Substitutions in a nanobody designed against a Rhodococcus anti-sigma factor antagonist

The starting design is a 119-residue nanobody (VHH) that meets a largely helical face of an anti-sigma factor antagonist from an unclassified Rhodococcus. All structures and outcomes here come from computation, and none from experiment.

Target: MNRNHDTRSVEVTTARDGSVLIVSVRGDLDLDSTPMLTAALDRALSQTMPSAVIVDLTEVAFLSSTGMTALIDTHRRIGALAVVSNGPATTRPLMLVGLDEMLSLHADLDTALAAVSS

Starting design: EVQLVESGGGLVQPGGSLRLSCAASGFTIGDYLMSWVRQAPGKGLEWVSYILLGTDWTNYADSVKGRFTISRDNSKNTLYLQMNSLRAEDTASYYCARHYDSVDDIDVWGQGTLVTVSS

This is the structural model for those sequences.
């Protein structure tokens, strides 16, 4: 089936900064696309367990309830999770559901890196 | 048919407790973000609490934190709101709501159940 609609596409990329895994997400995190985030995390964590994970949501245009559940599941799996969120599409839903306190929410990558580094 | 039916409202004295129930049919309650919303007489809608899909993660409006507890029983497909230490300002119609996939996207409402807190 050919779909000409890709405004809901998600791109997930990973990088390491020392022992910290940085997962960058671009696009929509919804019911259909969240498995791509989960699959990228599973692949990266099976290689070398990082000391912390940062999920960078600064290029996410829509953060769904499904996407937020995946962030909770990630936090429970690794314990040292920070989330970068600085726009209304992601900060507002995270604050409304009360995940801003649990997920170590930061406005930029540098502050998130400082928070998870020892 | 997708339906939410609230029950358990009534008259209670300040300091008292009530438990609201919301029976869901036509869908699995654990698959959706679910919330309680209230409307005091002559006022607008006020979000009270939610419970996130797939988890037991919850949050509450500041006005009810420490007094109200949202929960769900997936085996009964039912959402609950335990309300303790009730105050006159808690008087409202309480609605159960299902969200499609975002905090802003309520697509199913219950009929509401009236809670009156009066001495």
């Amino acid at each position: 089936m050919n779909r000409n609609h890709d405004t809901r596409s998600v791109e997930v990329t990973t990088a390491r900064d020392g022992s910290v895994l940085i997962v960058s997400v671009r696009g929509d995190l919804d019911l259909d696309s969240t498995p791509m985030l989960t699959a990228a995390l599973d692949r990266a964590l099976s290689q070398t367990m990082p000391s912390a994970v940062i999920v960078d949501l600064t290029e996410v245009a829509f953060l769904s309830s499904t996407g937020m559940t995946a962030l909770i599941d990630t936090h429970r799996r690794i314990g040292a999770l920070a989330v970068v969120s600085n726009g209304p599409a992601t900060t507002r839903p995270l604050m409304l559901v009360g995940l801003d306190e649990m997920l170590s929410l930061h406005a930029d990558l540098d502050t998130a890196l400082a928070a998870v580094s020892s | 048919e997708v339906q939410l039916v609230e029950s358990g409202g009534g008259l209670v004295q300040p300091g008292g407790s009530l438990r609201l129930s919301c029976a869901a049919s036509g869908f699995t309650i654990g698959d959706y973000l679910m919330s309680w919303v209230r409307q005091a007489p002559g006022k607008g809608l006020e979000w009270v609490s939610y419970i996130l899909l797939g988890t037991d993660w919850t949050n509450y409006a500041d006005s009810v934190k420490g007094r109200f507890t949202i929960s769900r029983d997936n085996s009964k497909n039912t959402l609950y709101l335990q309300m303790n230490s009730l105050r006159a300002e808690d008087t409202a119609s309480y609605y159960c709501a299902r969200h499609y996939d975002s905090v802003d996207d309520i697509d199913v409402w219950g009929q509401g159940t009236l809670v009156t807190v009066s001495s």

Numbering is sequential along each chain, without an antibody scheme. Binder L33 in CDR1 and L52 and L53 in CDR2 gather around target S65. Further along CDR2, Y50, T55, W57 and N59 cover target I72 and the stretch from L96 to M102. In CDR3, D101 hydrogen-bonds near the start of the target helix bearing S65, while S102, V103 and D104 reach target F62, P93 and R92, respectively. Each candidate is built on the running best, initially the starting design, and its substitutions carry forward only if it improves on it.

Candidate 1. For L53→I/V103→T, the computed verdict is a large loss. No reliable pose emerges. Threonine puts a hydroxyl where valine rested against target P93 and L96, and isoleucine brings branching nearer the backbone that bonded to target T69. Either might be costly.

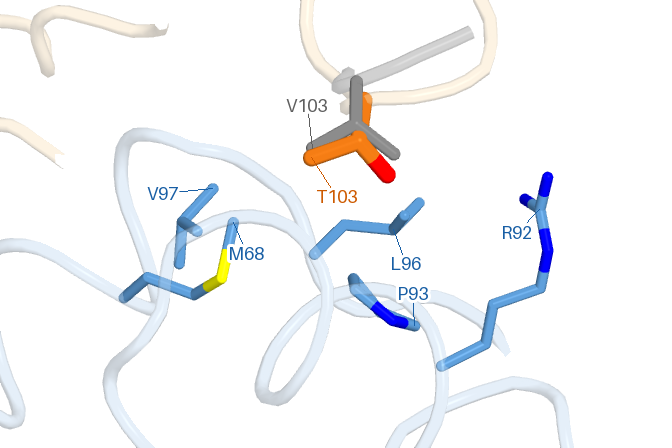
V103→T near target P93 and L96, with the old side chain gray, the new one orange and target residues blue. Dashes in these pictures mark polar contacts in a single prediction; the text follows the consensus of the predictions, so the two can differ.

Candidate 2. The prediction for L53→E/D104→S is impaired binding. Glutamate adds hydrogen bonds to target S65 and the T66 backbone, but serine gives up the salt bridge to target R92, and binder L52 loses its packing on target S65 and M68. The new bonds apparently do not repay these losses.

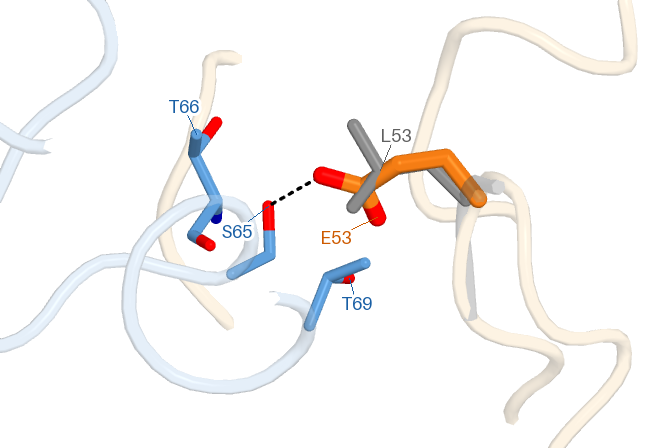
L53→E beside target S65, T66 and T69.

Candidate 3. Modelled binding by Y50→I/D101→P trails that of the running best. Isoleucine only grazes target V97, whereas tyrosine lay against L96. Proline, lacking both a carboxylate and a backbone NH, trades hydrogen bonds to target L31, S65 and T66 for contact with F62. Binder N59 also loses its bond to target L96.

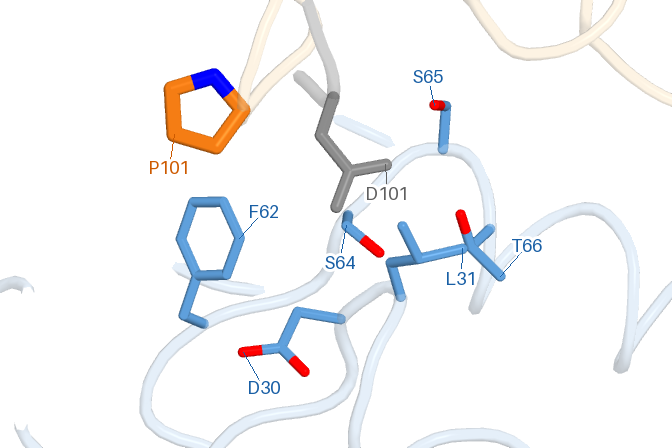
D101→P among target L31, F62, S65 and T66.

Candidate 4. With D101→N/S102→A, the binder is expected to rank below the running best. Alanine still touches target F62. Asparagine keeps the backbone bond to target S65 but loses those to L31 and T66, suggesting that this helix start prefers a charged acceptor. The bond from binder N59 to target L96 also disappears.

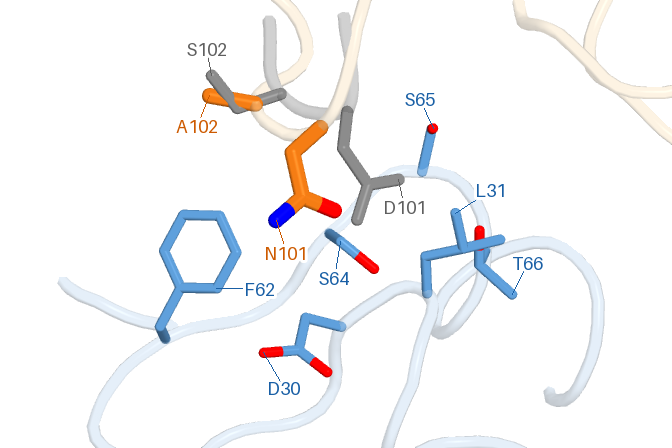
D101→N/S102→A near target L31, F62, S65 and T66.

Candidate 5. T55→D/D104→N is computed to be a large loss, with no dependable pose. Asparagine cannot keep the salt bridge to target R92. Aspartate replaces a contact with target I72 and may bring negative charge too near target D73.

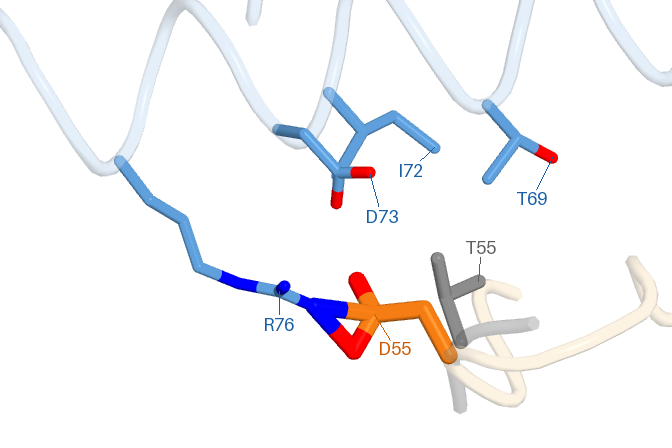
T55→D near target I72, D73 and R76.

Candidate 6. For Y50→E/W57→T, the model predicts severely impaired binding and gives no trustworthy pose. Tyrosine covered target L96, and tryptophan spanned I72, G98, L99 and M102. A charge and a small polar side chain probably suit this hydrophobic surface poorly.

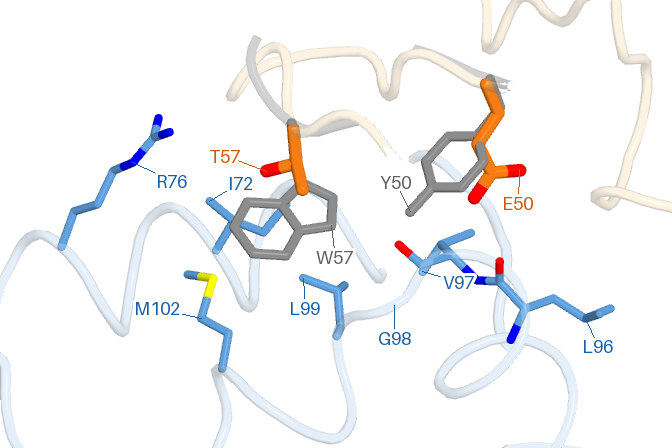
Y50→E/W57→T laid onto the earlier design's pose, near target I72, L96, L99 and M102.

Candidate 7. Predicted binding by L53→Y/S102→N falls far behind that of the running best. Tyrosine shifts the packing from target S65 to T66 and T69, and binder L52 moves from target S65 and M68 to V97. Asparagine retains target F62. The ring may unsettle CDR2, but its effect is not isolated.

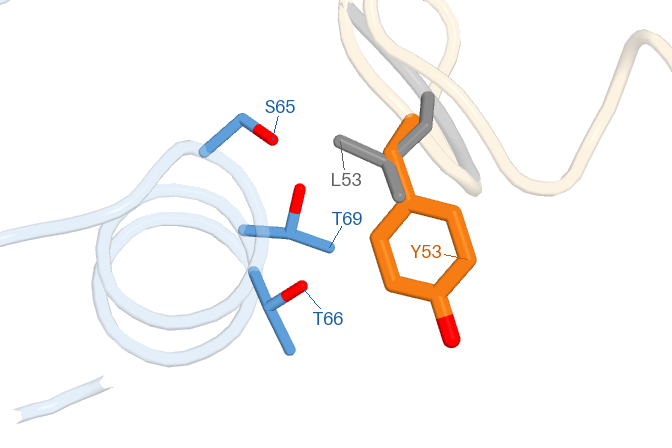
L53→Y beside target S65, T66 and T69.

Candidate 8. With Y50→G/N59→R, the binder is expected to rank far below the running best, and its placement is uncertain. Glycine removes the ring that covered target L96. The long, charged arginine may be unable to reproduce asparagine's hydrogen bond to that same residue's backbone.

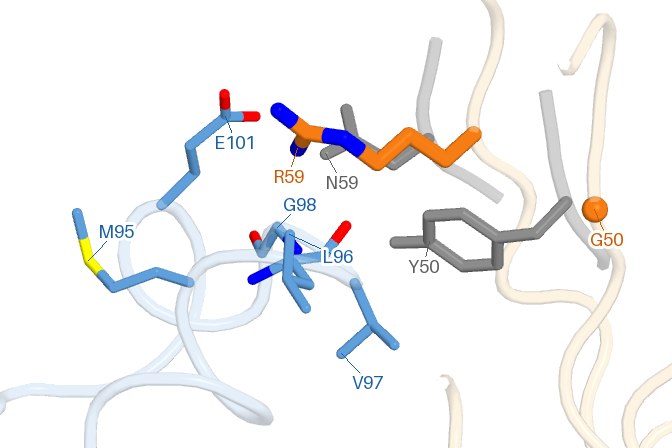
Y50→G/N59→R near target L96, V97 and G98.

Candidate 9. The computed verdict on L52→I/S102→N is a loss. Isoleucine contacts target I72 and V97 in place of S65 and M68. Asparagine stays on target F62, but neighboring binder D101 loses its bonds to target L31 and T66, so a disturbed CDR3 is a plausible cause.

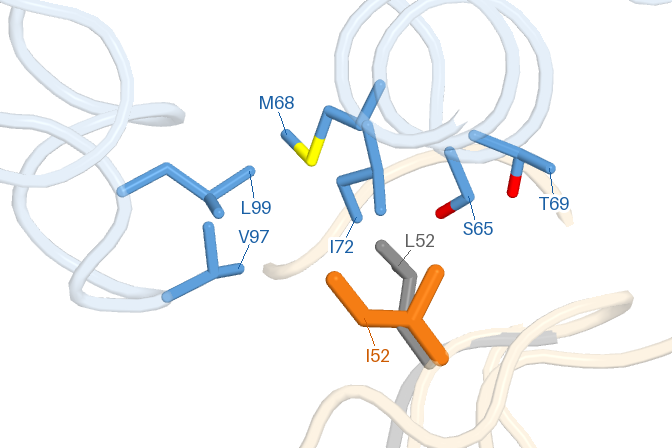
L52→I among target S65, M68, I72 and V97.

Candidate 10. The prediction for L53→N/W57→I is essentially unaltered binding, so the starting design remains the running best. Asparagine hydrogen-bonds to target S65 and keeps the backbone bond to T69. Isoleucine loses target G98 and the bond to V97 but still covers I72, L99 and M102. A smaller hydrophobe may suffice, or the substitutions may offset each other.

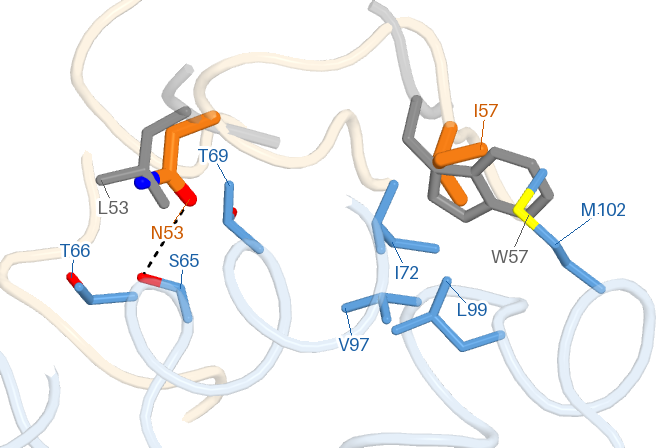
L53→N/W57→I near target S65, T69, I72, L99 and M102.

Candidate 11. Modelled binding by L33→Y/N59→I lags far behind that of the running best, and no convincing pose is found. Isoleucine's side chain cannot hydrogen-bond to the target L96 backbone, and tyrosine may crowd target S65, where leucine fitted.

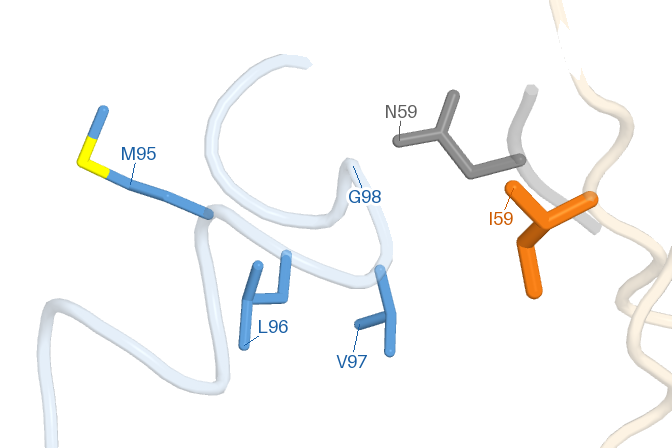
N59→I beside target L96, V97 and G98.

Candidate 12. With T58→I/S102→R, the binder is predicted to rank well below the running best. Position 58 loses only a glancing contact with target V97, and arginine still meets target F62. The damage may be indirect, since hydrogen bonds from binder N59 to target L96 and from binder D101 to target T66 both vanish.

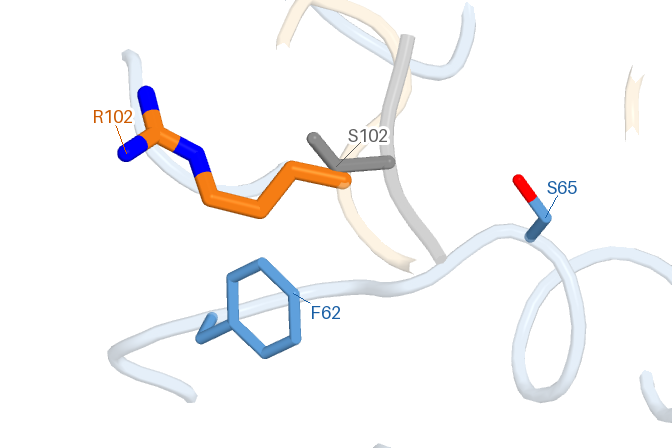
S102→R near target F62 and S65.

Candidate 13. L53→P/I106→P is computed to be about neutral and is not carried forward. Proline 53 preserves the packing on target S65 and the backbone bond to T69, while position 106 makes no lasting target contact either way. Binder D101 loses target T66 and approaches the like-charged target D30, with little apparent net cost.

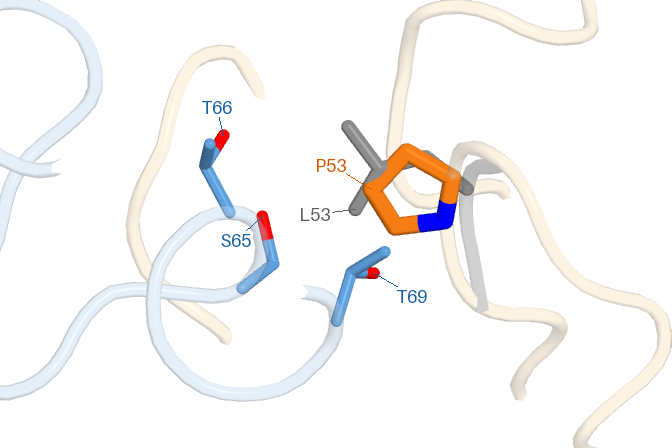
L53→P beside target S65, T66 and T69.

Candidate 14. For W57→L/S102→N, the model predicts greatly impaired binding. Leucine covers target I72, V97, L99 and M102, though without the bond to V97, and asparagine keeps target F62. The contacts do not explain so large a drop, but S102→N also appears in candidates 7 and 9, making it a suspect.

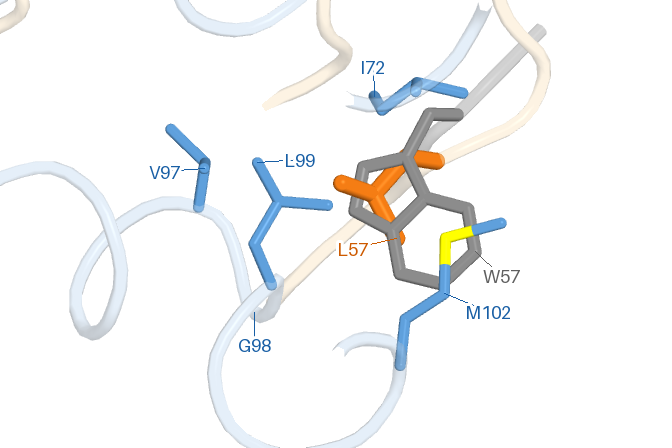
W57→L among target I72, V97, L99 and M102.

Candidate 15. Predicted binding by N59→F/D101→S falls far short of the running best. Phenylalanine lies against target L96, V97 and G98 without the hydrogen bond. Serine keeps backbone bonding to target S65 but loses L31 and T66. Packing seems a poor replacement for these polar anchors.

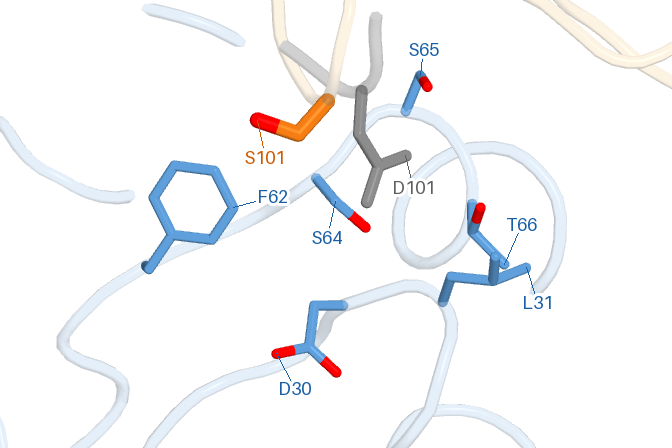
D101→S among target L31, F62, S65 and T66.

Candidate 16. With L33→Q/N59→G, the binder is expected to rank below the running best. Glutamine keeps contact with target S65 and adds a hydrogen bond there, although binder L52 leaves that residue. Glycine merely brushes target L96 and V97, and the missing asparagine bond may outweigh the new one.

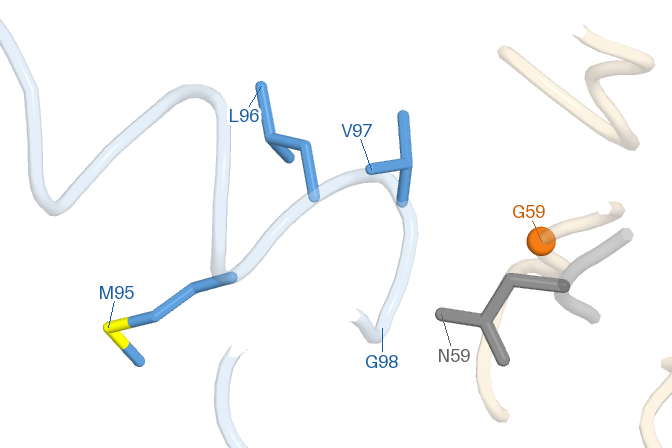
N59→G beside target L96, V97 and G98.

Candidate 17. The computed verdict on T55→I/V103→Y is a large loss, without a credible pose. Isoleucine removes a hydroxyl beside target I72, and tyrosine may be too bulky for valine's place against target P93 and L96.

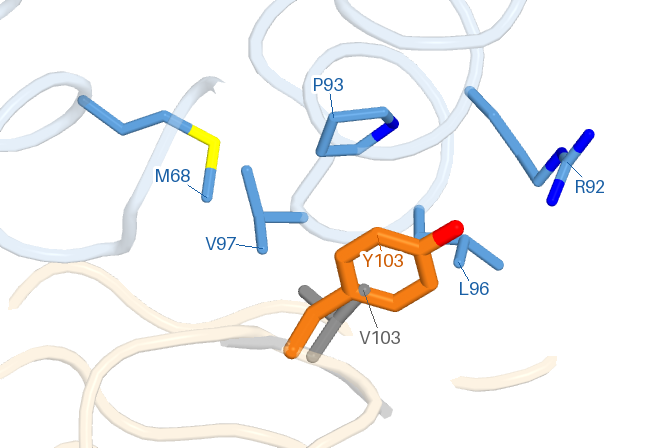
V103→Y near target R92, P93 and L96.

Candidate 18. The prediction for Y50→L/T55→N is improved binding, and this becomes the running best. Leucine rests on target V97 instead of L96, keeping the contact hydrophobic. Asparagine exchanges packing on target I72 for a hydrogen bond to D73, which an amide can donate and the aspartate or isoleucine tried here cannot. Binder N59 loses contact with target G98. Either substitution could supply the gain.

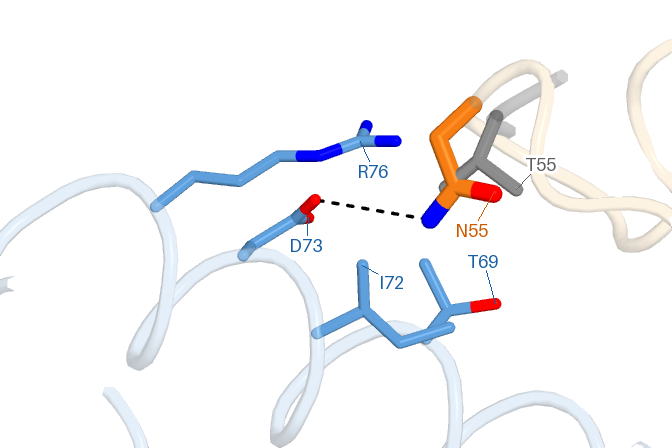
T55→N near target I72, D73 and R76.

Candidate 19. Modelled binding by L52→I/Y100→T surpasses that of the running best, and both substitutions join those of candidate 18. Isoleucine keeps target M68 and exchanges S65 and V97 for I72, perhaps replacing the contact given up at position 55. Threonine skims target S65, whereas tyrosine had no stable contact, and binder N59 regains target G98. L52→I was part of a loss in candidate 9, so its partner substitution or background probably matters.

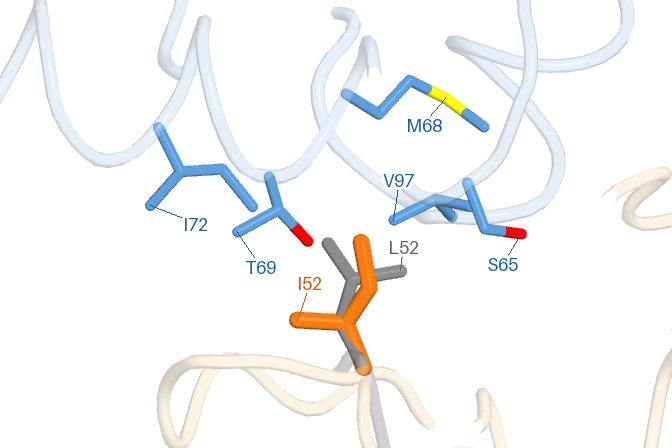
L52→I among target S65, M68, I72 and V97.

The overall best is candidate 19, carrying Y50→L/L52→I/T55→N/Y100→T. It is predicted to bind far better than the starting design, through a confidently modelled interface that also includes a salt bridge from binder D56 to target R76.

Final design: EVQLVESGGGLVQPGGSLRLSCAASGFTIGDYLMSWVRQAPGKGLEWVSLIILGNDWTNYADSVKGRFTISRDNSKNTLYLQMNSLRAEDTASYYCARHTDSVDDIDVWGQGTLVTVSS

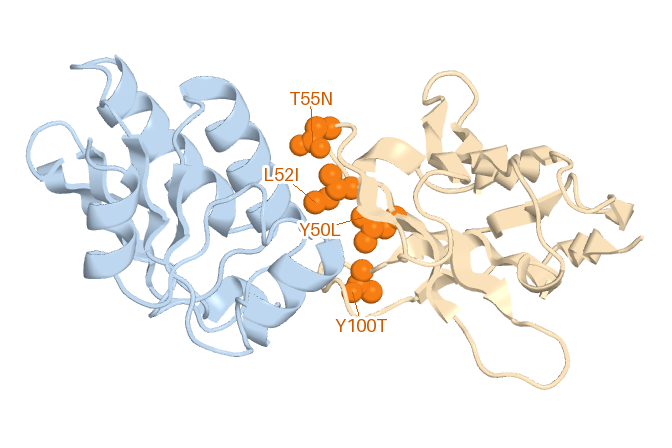
The final complex, with the target pale blue, the binder pale orange and side chains that differ from the start as orange spheres.

Because every candidate pairs two substitutions, preferences at single positions remain inferences. The predictions favor hydrophobic cover over target M68, I72, P93, L96, V97, L99 and M102, supplied by binder L50, I52, W57 and V103. Isoleucine may also serve at 57. Around this patch they favor specific polar partners: binder N55 for target D73, N59 for the target L96 backbone, D101 for target L31 and S64 to T66, and D104 for target R92. Beside target S65 they favor keeping binder L33, while position 53, which bonds to target T69 through its backbone, accommodates leucine, asparagine or proline.

The predictions disfavor every tested replacement of binder N59, D101, S102, V103 and D104, including those at 102 that preserve contact with target F62. They also caution against charge or glycine at 50, aspartate or isoleucine at 55, threonine at 57, and bulky rings at 33, 53 or 103.